# Mutating a nanobody against L-2-amino-thiazoline-4-carboxylic acid hydrolase

Our target was L-2-amino-thiazoline-4-carboxylic acid hydrolase from Spirochaetota.

Target sequence: MLSEADKRTIVQKLELIDYLYQRHGQAILDDVGRLESGRMHAIWVDIKSGANGPEDLLNVLWRDMGGEMGMAWTERRDEAGWLRLRCTSCPFADLARAHGYAAAGYALFCAGDHGIVSGFNPELEFSRSTTLMAGDDCCDHAYRLRGG

Starting nanobody, numbered sequentially rather than by an antibody scheme: QVQLVESGGGSVQAGGSLRLSCAASGSTYLIARVGWFRQAPGKEREGVAALTPRDGSTYYADSVKGRFTVSLDNAKNTVYLQMNSLKPEDTALYYCAAKGINLGAAGRFGLEDYWGQGTQVTVSA

Every structure and binding outcome described here was computationally predicted rather than measured.

## Asn102→Ser

For this binder, Asn102→Ser was predicted to hinder binding severely. Asn102, in the CDR3 loop, only grazed the target's Met65, yet with serine there the nanobody could not be placed reliably. So faint a contact did not explain the loss; perhaps the asparagine helped shape the loop. The starting design remained our incumbent, the best design so far.

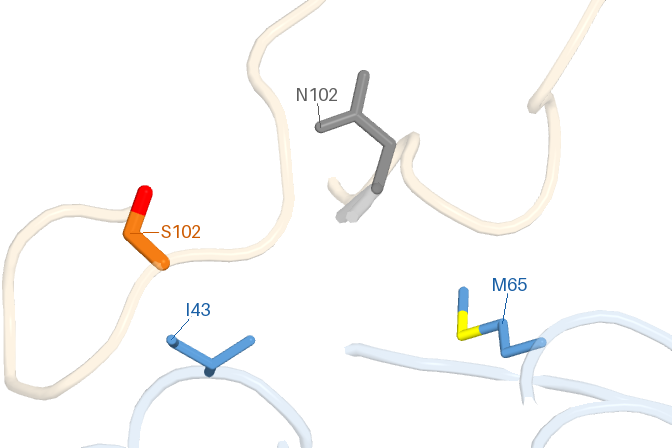
Asn102→Ser laid onto the incumbent's pose, with the old side chain gray, the new one orange, and target Ile43 and Met65 blue. Throughout, dashed lines are the polar contacts of just the one model drawn; only those that persist from model to model count as bonds in the text.

## Leu30→Thr/Arg33→Ile

The binder with Leu30→Thr/Arg33→Ile was expected to bind far less avidly than the incumbent. In CDR1, Leu30 had nestled against target Trp44, Ile47, Val60 and Met65, while Arg33 formed a salt bridge with target Asp46. The variant had no dependable pose. Threonine offered less hydrophobic surface and isoleucine no charge, so either could have been responsible.

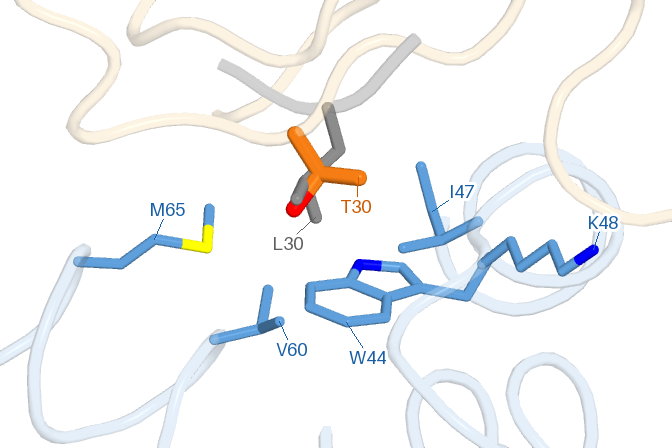
Leu30→Thr among target Trp44, Ile47, Lys48, Val60 and Met65.

## Arg33→Tyr/Arg54→Lys

Predicted binding with Arg33→Tyr/Arg54→Lys worsened sharply, and no convincing complex emerged. Arg54, in CDR2, had hydrogen-bonded to the target backbone at Val45, Ile47, Gly119 and Phe120. Lysine kept the charge but lacked arginine's fan of hydrogen-bond donors. Because tyrosine also removed the charge facing target Asp46, we could not separate the two effects.

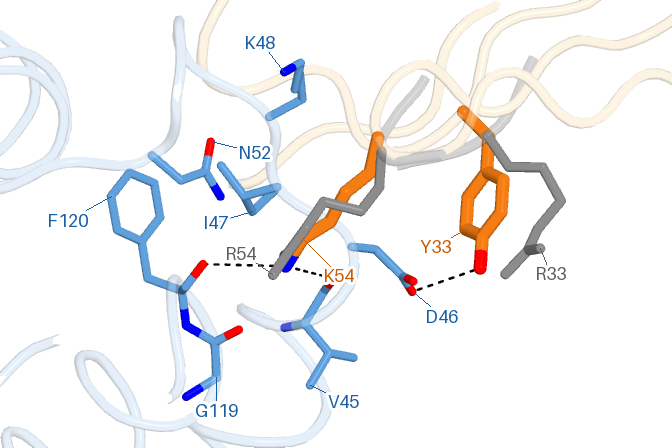
Arg33→Tyr/Arg54→Lys with target Val45, Asp46, Ile47, Lys48, Gly119 and Phe120.

## Leu30→Tyr/Arg54→Leu

As a result of Leu30→Tyr/Arg54→Leu, much of the predicted affinity was lost. Again the nanobody's placement was uncertain. A leucine side chain could make none of Arg54's hydrogen bonds, and tyrosine may have crowded the patch beneath Leu30, though neither was tested alone.

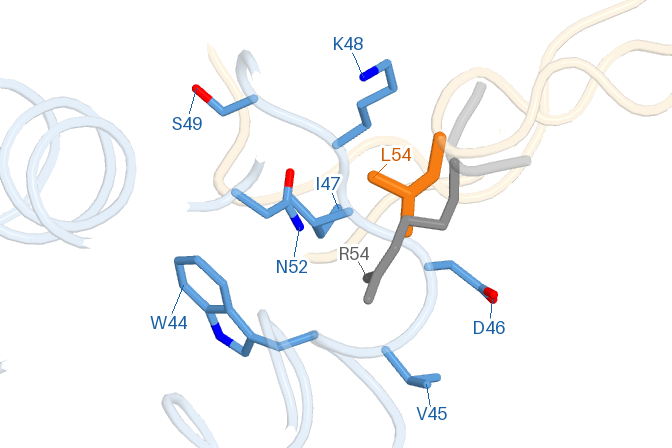
Arg54→Leu laid onto the incumbent's pose, beside target Trp44 through Ser49 and Asn52.

## Phe109→Ile

Phe109→Ile appeared, in the models, to improve binding. The binder's Phe109, in CDR3, had reached target Met40, Trp44, Leu61, Met65 and Ile116. Isoleucine kept the backbone hydrogen bond to target Arg39 but touched only the methionines. The shorter reach did not itself explain the gain; possibly a compact, branched side chain let the loop settle more comfortably. This variant became the incumbent.

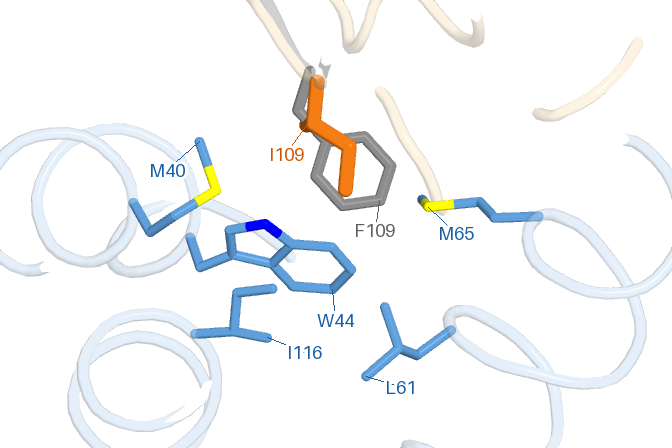
Phe109→Ile facing target Met40, Trp44, Leu61, Met65 and Ile116.

## Leu103→Asp

For this binder, Leu103→Asp greatly hindered predicted binding. Leu103, in CDR3, had rested on target Met65, Glu68 and Met69. Aspartate gave up that packing and brought a negative charge close to Glu68, so it probably paid both in lost hydrophobic contact and in repulsion. Leucine stayed.

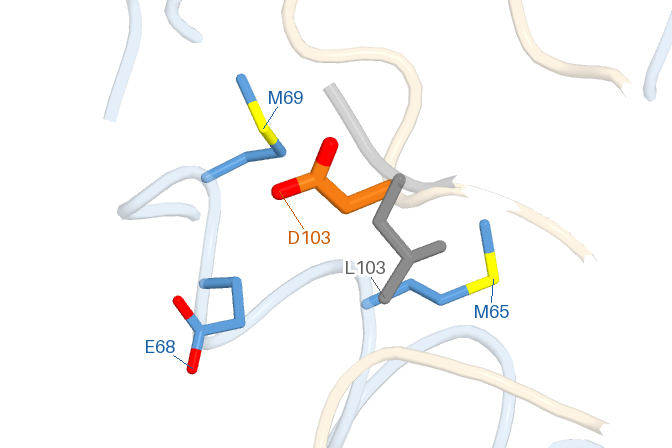
Leu103→Asp beside target Met65, Glu68 and Met69.

## Arg108→Ser

The binder with Arg108→Ser was predicted to bind much less avidly than the incumbent. Arg108, in CDR3, sat near the target's positive Lys13 and Arg39, but it also formed a salt bridge with target Glu36. Serine yielded no trustworthy pose, suggesting that the long, charged side chain was worth more than the repulsion cost.

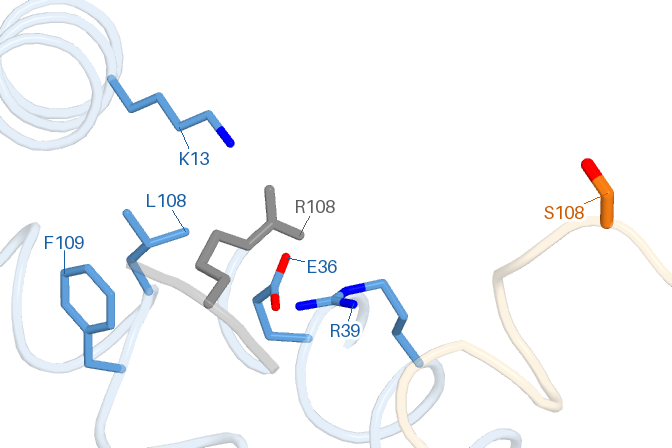
Arg108→Ser laid onto the incumbent's pose, near target Lys13, Glu36 and Arg39.

## Ala32→Asp

Computed binding with Ala32→Asp worsened drastically. Ala32, in CDR1, just brushed target Asp46 and Ile47, and the variant could not be positioned with confidence. A plausible reading was that the new carboxylate repelled Asp46 or disturbed its pairing with the binder's Arg33.

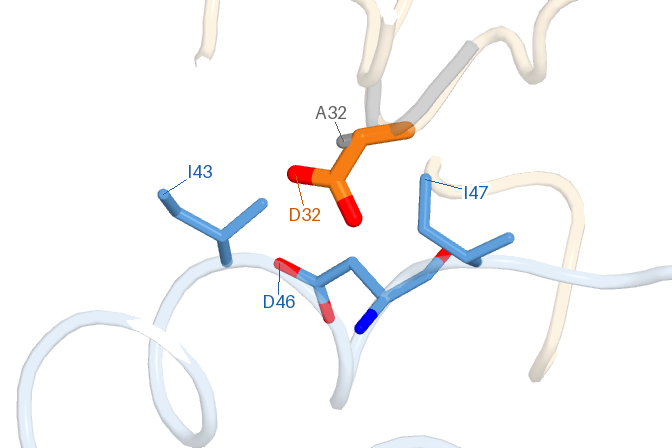
Ala32→Asp laid onto the incumbent's pose, near target Ile43, Asp46 and Ile47.

## Tyr29→Asp

As a result of Tyr29→Asp, predicted affinity was gained. This CDR1 tyrosine had made no lasting contact, whereas aspartate lay against target Ser49 and hydrogen-bonded to it. Elsewhere, binder Ser27 gained a hydrogen bond to target Asp64, Leu30 met target Trp44, and Arg108 leaned on target Arg39. A short hydrogen-bond acceptor seemed to suit this polar edge, and Asp29 joined Ile109 in the incumbent.

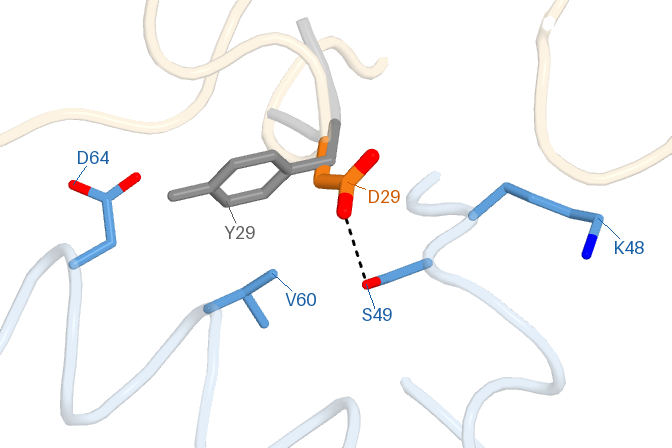
Tyr29→Asp with target Lys48, Ser49, Val60 and Asp64.

## Ile109→Phe

Ile109→Phe appeared to impair modelled binding heavily. The restored ring reached beyond target Met40 and Met65 to Leu61 and Ile116, but the backbone hydrogen bond to target Arg39 disappeared, and binder Ile101 lost touch with Met65. Once again, the longer reach brought no advantage, and isoleucine stayed.

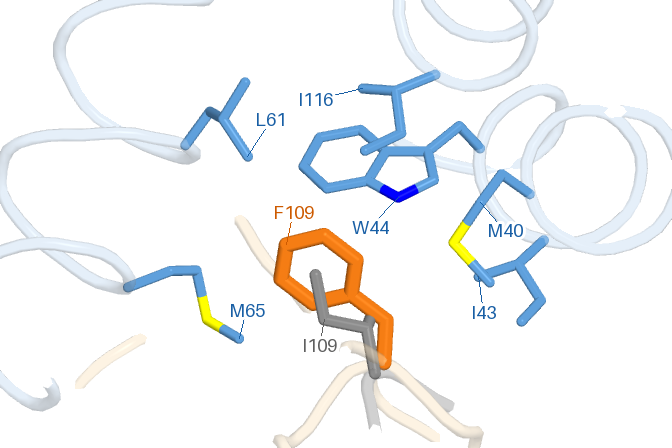
Ile109→Phe among target Met40, Ile43, Trp44, Leu61, Met65 and Ile116.

## Ile101→Leu/Ile109→Phe

For this binder, Ile101→Leu/Ile109→Phe was computed to hinder binding badly. Ile101, in CDR3, had covered target Ile43, Trp44, Ile47 and Met65; leucine retained only Trp44 and Ile47. The phenylalanine again reached target Leu61 and Ile116, this time keeping its backbone bond to target Arg39. Having fared poorly alone, it was a likely contributor, and keeping that bond did not rescue the pair.

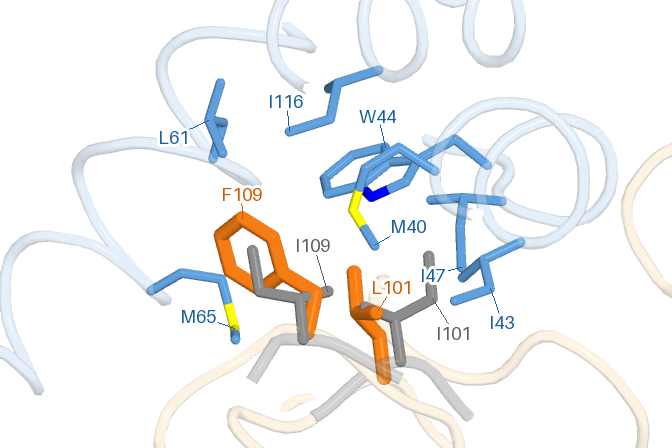
Ile101→Leu/Ile109→Phe with target Met40, Ile43, Trp44, Ile47, Leu61, Met65 and Ile116.

## Asp29→Lys/Arg108→Lys

The binder with Asp29→Lys/Arg108→Lys was expected to hold the target far less avidly than the incumbent. Lys29 left target Ser49 for a salt bridge with target Glu68, while binder Ser27 lost its bond to target Asp64. Lys108 preserved the bridge to target Glu36. The contacts hinted at a rearranged CDR1, but this pair alone could not assign the blame.

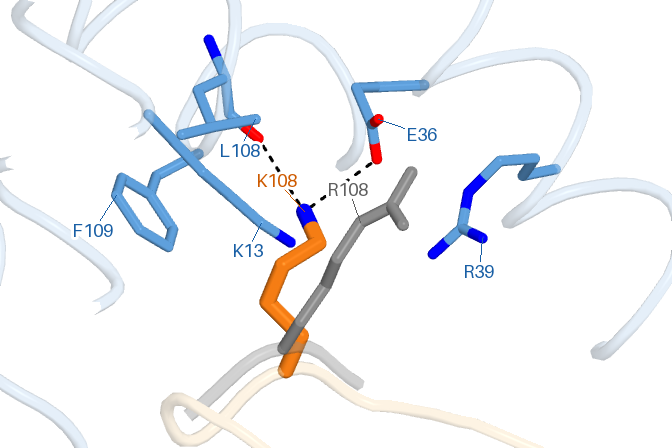
Arg108→Lys in the double variant, with target Lys13, Glu36, Arg39, Leu108 and Phe109.

## Arg108→Lys

Predicted binding with Arg108→Lys alone held about level. Lysine kept the bridge to target Glu36 and stayed near target Arg39, while hydrogen-bonding to the backbone of the target's Leu108 and touching the target's Phe109. Either long, positive side chain apparently served, which pointed to Asp29→Lys as the cause of the preceding loss. The incumbent kept its arginine.

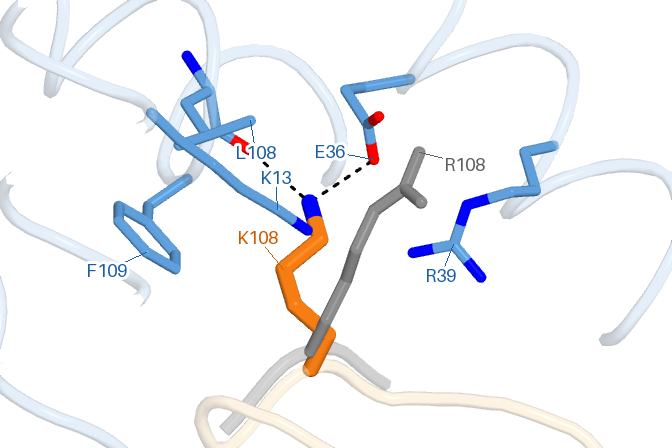
Arg108→Lys alone, with target Lys13, Glu36, Arg39, Leu108 and Phe109.

## Ile101→Leu

As a result of Ile101→Leu, computed affinity was lost. Leucine still lay against target Trp44, Ile47 and Met65 but no longer met Ile43. Binder Ala32 gained contact with target Asp46, while Leu30 slipped off target Trp44 and Arg108 off target Arg39. Isoleucine's branching seemed the better fit in this setting, and the incumbent stood.

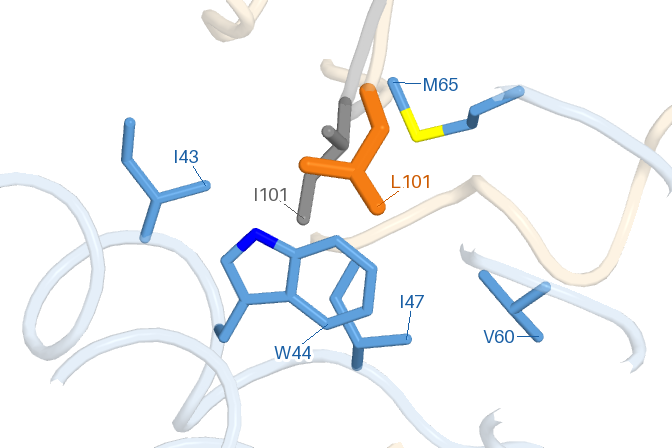
Ile101→Leu against target Ile43, Trp44, Ile47, Val60 and Met65.

## Leu30→Arg/Ile101→Leu

Leu30→Arg/Ile101→Leu appeared to improve predicted binding. Position 30 exchanged its packing against target Trp44, Val60 and Met65 for salt bridges with target Asp64 and Glu68, while Leu101 made the same contacts as when introduced alone. Since that single mutation had hurt, we could credit Arg30, at least alongside Leu101. Its length and charge probably suited two acids a helical turn apart. Both mutations entered the incumbent.

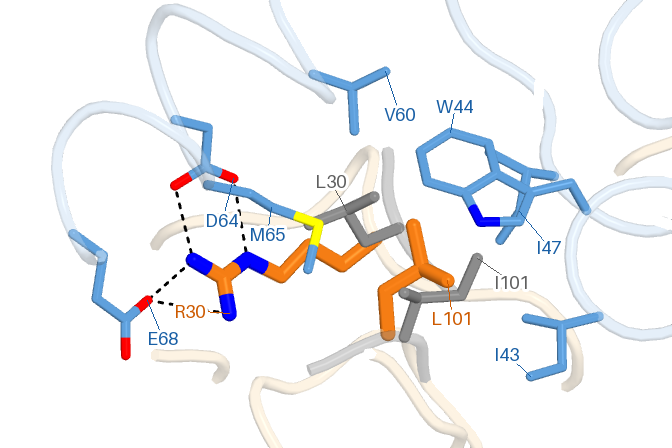
Leu30→Arg/Ile101→Leu with target Ile43, Trp44, Ile47, Val60, Asp64, Met65 and Glu68.

## Arg54→Gly/Gly100→Val

For this binder, Arg54→Gly/Gly100→Val was predicted to hinder binding. Arg54 had bonded to the target backbone at Val45, Ile47 and Phe120 and lain along Asp46 and Lys48; glycine managed only a backbone-to-backbone hydrogen bond with Asp46. Position 100, in CDR3, made no consistent contact before or after. Losing the arginine was the likelier cause, although valine might have strained its loop. Neither mutation was kept.

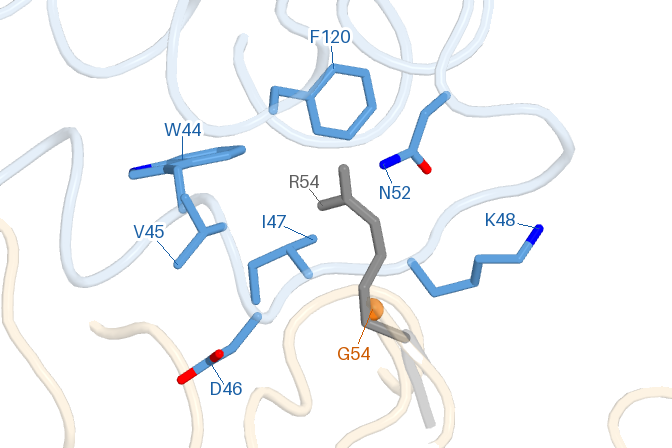
Arg54→Gly beside target Trp44 through Lys48, Asn52 and Phe120.

## Tyr29→Asp/Leu30→Arg/Ile101→Leu/Phe109→Ile

These four mutations made up the overall best design, which had a confidently modelled interface and was predicted to bind far better than the start.

Final sequence: QVQLVESGGGSVQAGGSLRLSCAASGSTDRIARVGWFRQAPGKEREGVAALTPRDGSTYYADSVKGRFTVSLDNAKNTVYLQMNSLKPEDTALYYCAAKGLNLGAAGRIGLEDYWGQGTQVTVSA

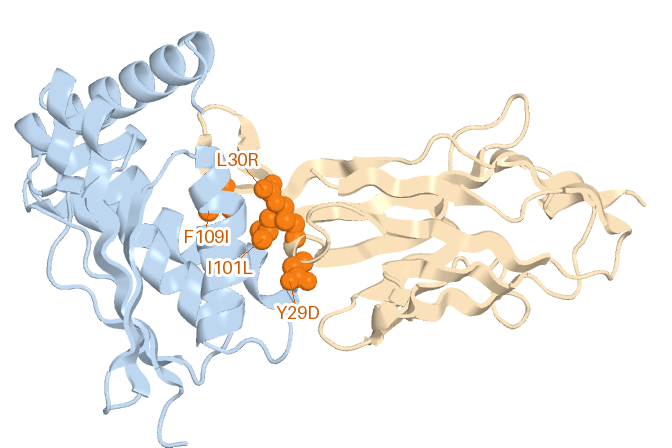
The whole final complex, with the target pale blue, the binder pale orange, and side chains that differ from the start as orange spheres.

So what did this target want? At the center, the predictions favored aliphatic side chains at binder positions 101, 103 and 109, covering target Met40, Trp44, Ile47, Met65 and Met69. Isoleucine beat phenylalanine at 109, while leucine at 101 came out ahead only in company with Arg30.

Around that center, they favored positive charges facing the target's acids: Arg30 for Asp64 and Glu68, and arginine or lysine at 108 for Glu36. Asp29 supplied a short polar partner for target Ser49. They also seemed to favor keeping Arg33 against target Asp46 and Arg54 against the target backbone, although those two were only ever changed in double variants.

The predictions argued against aspartate at binder positions 32 and 103, close to target acids, and against lysine at 29 or serine at 108. They also disfavored serine at 102, where the original asparagine hardly met the target at all.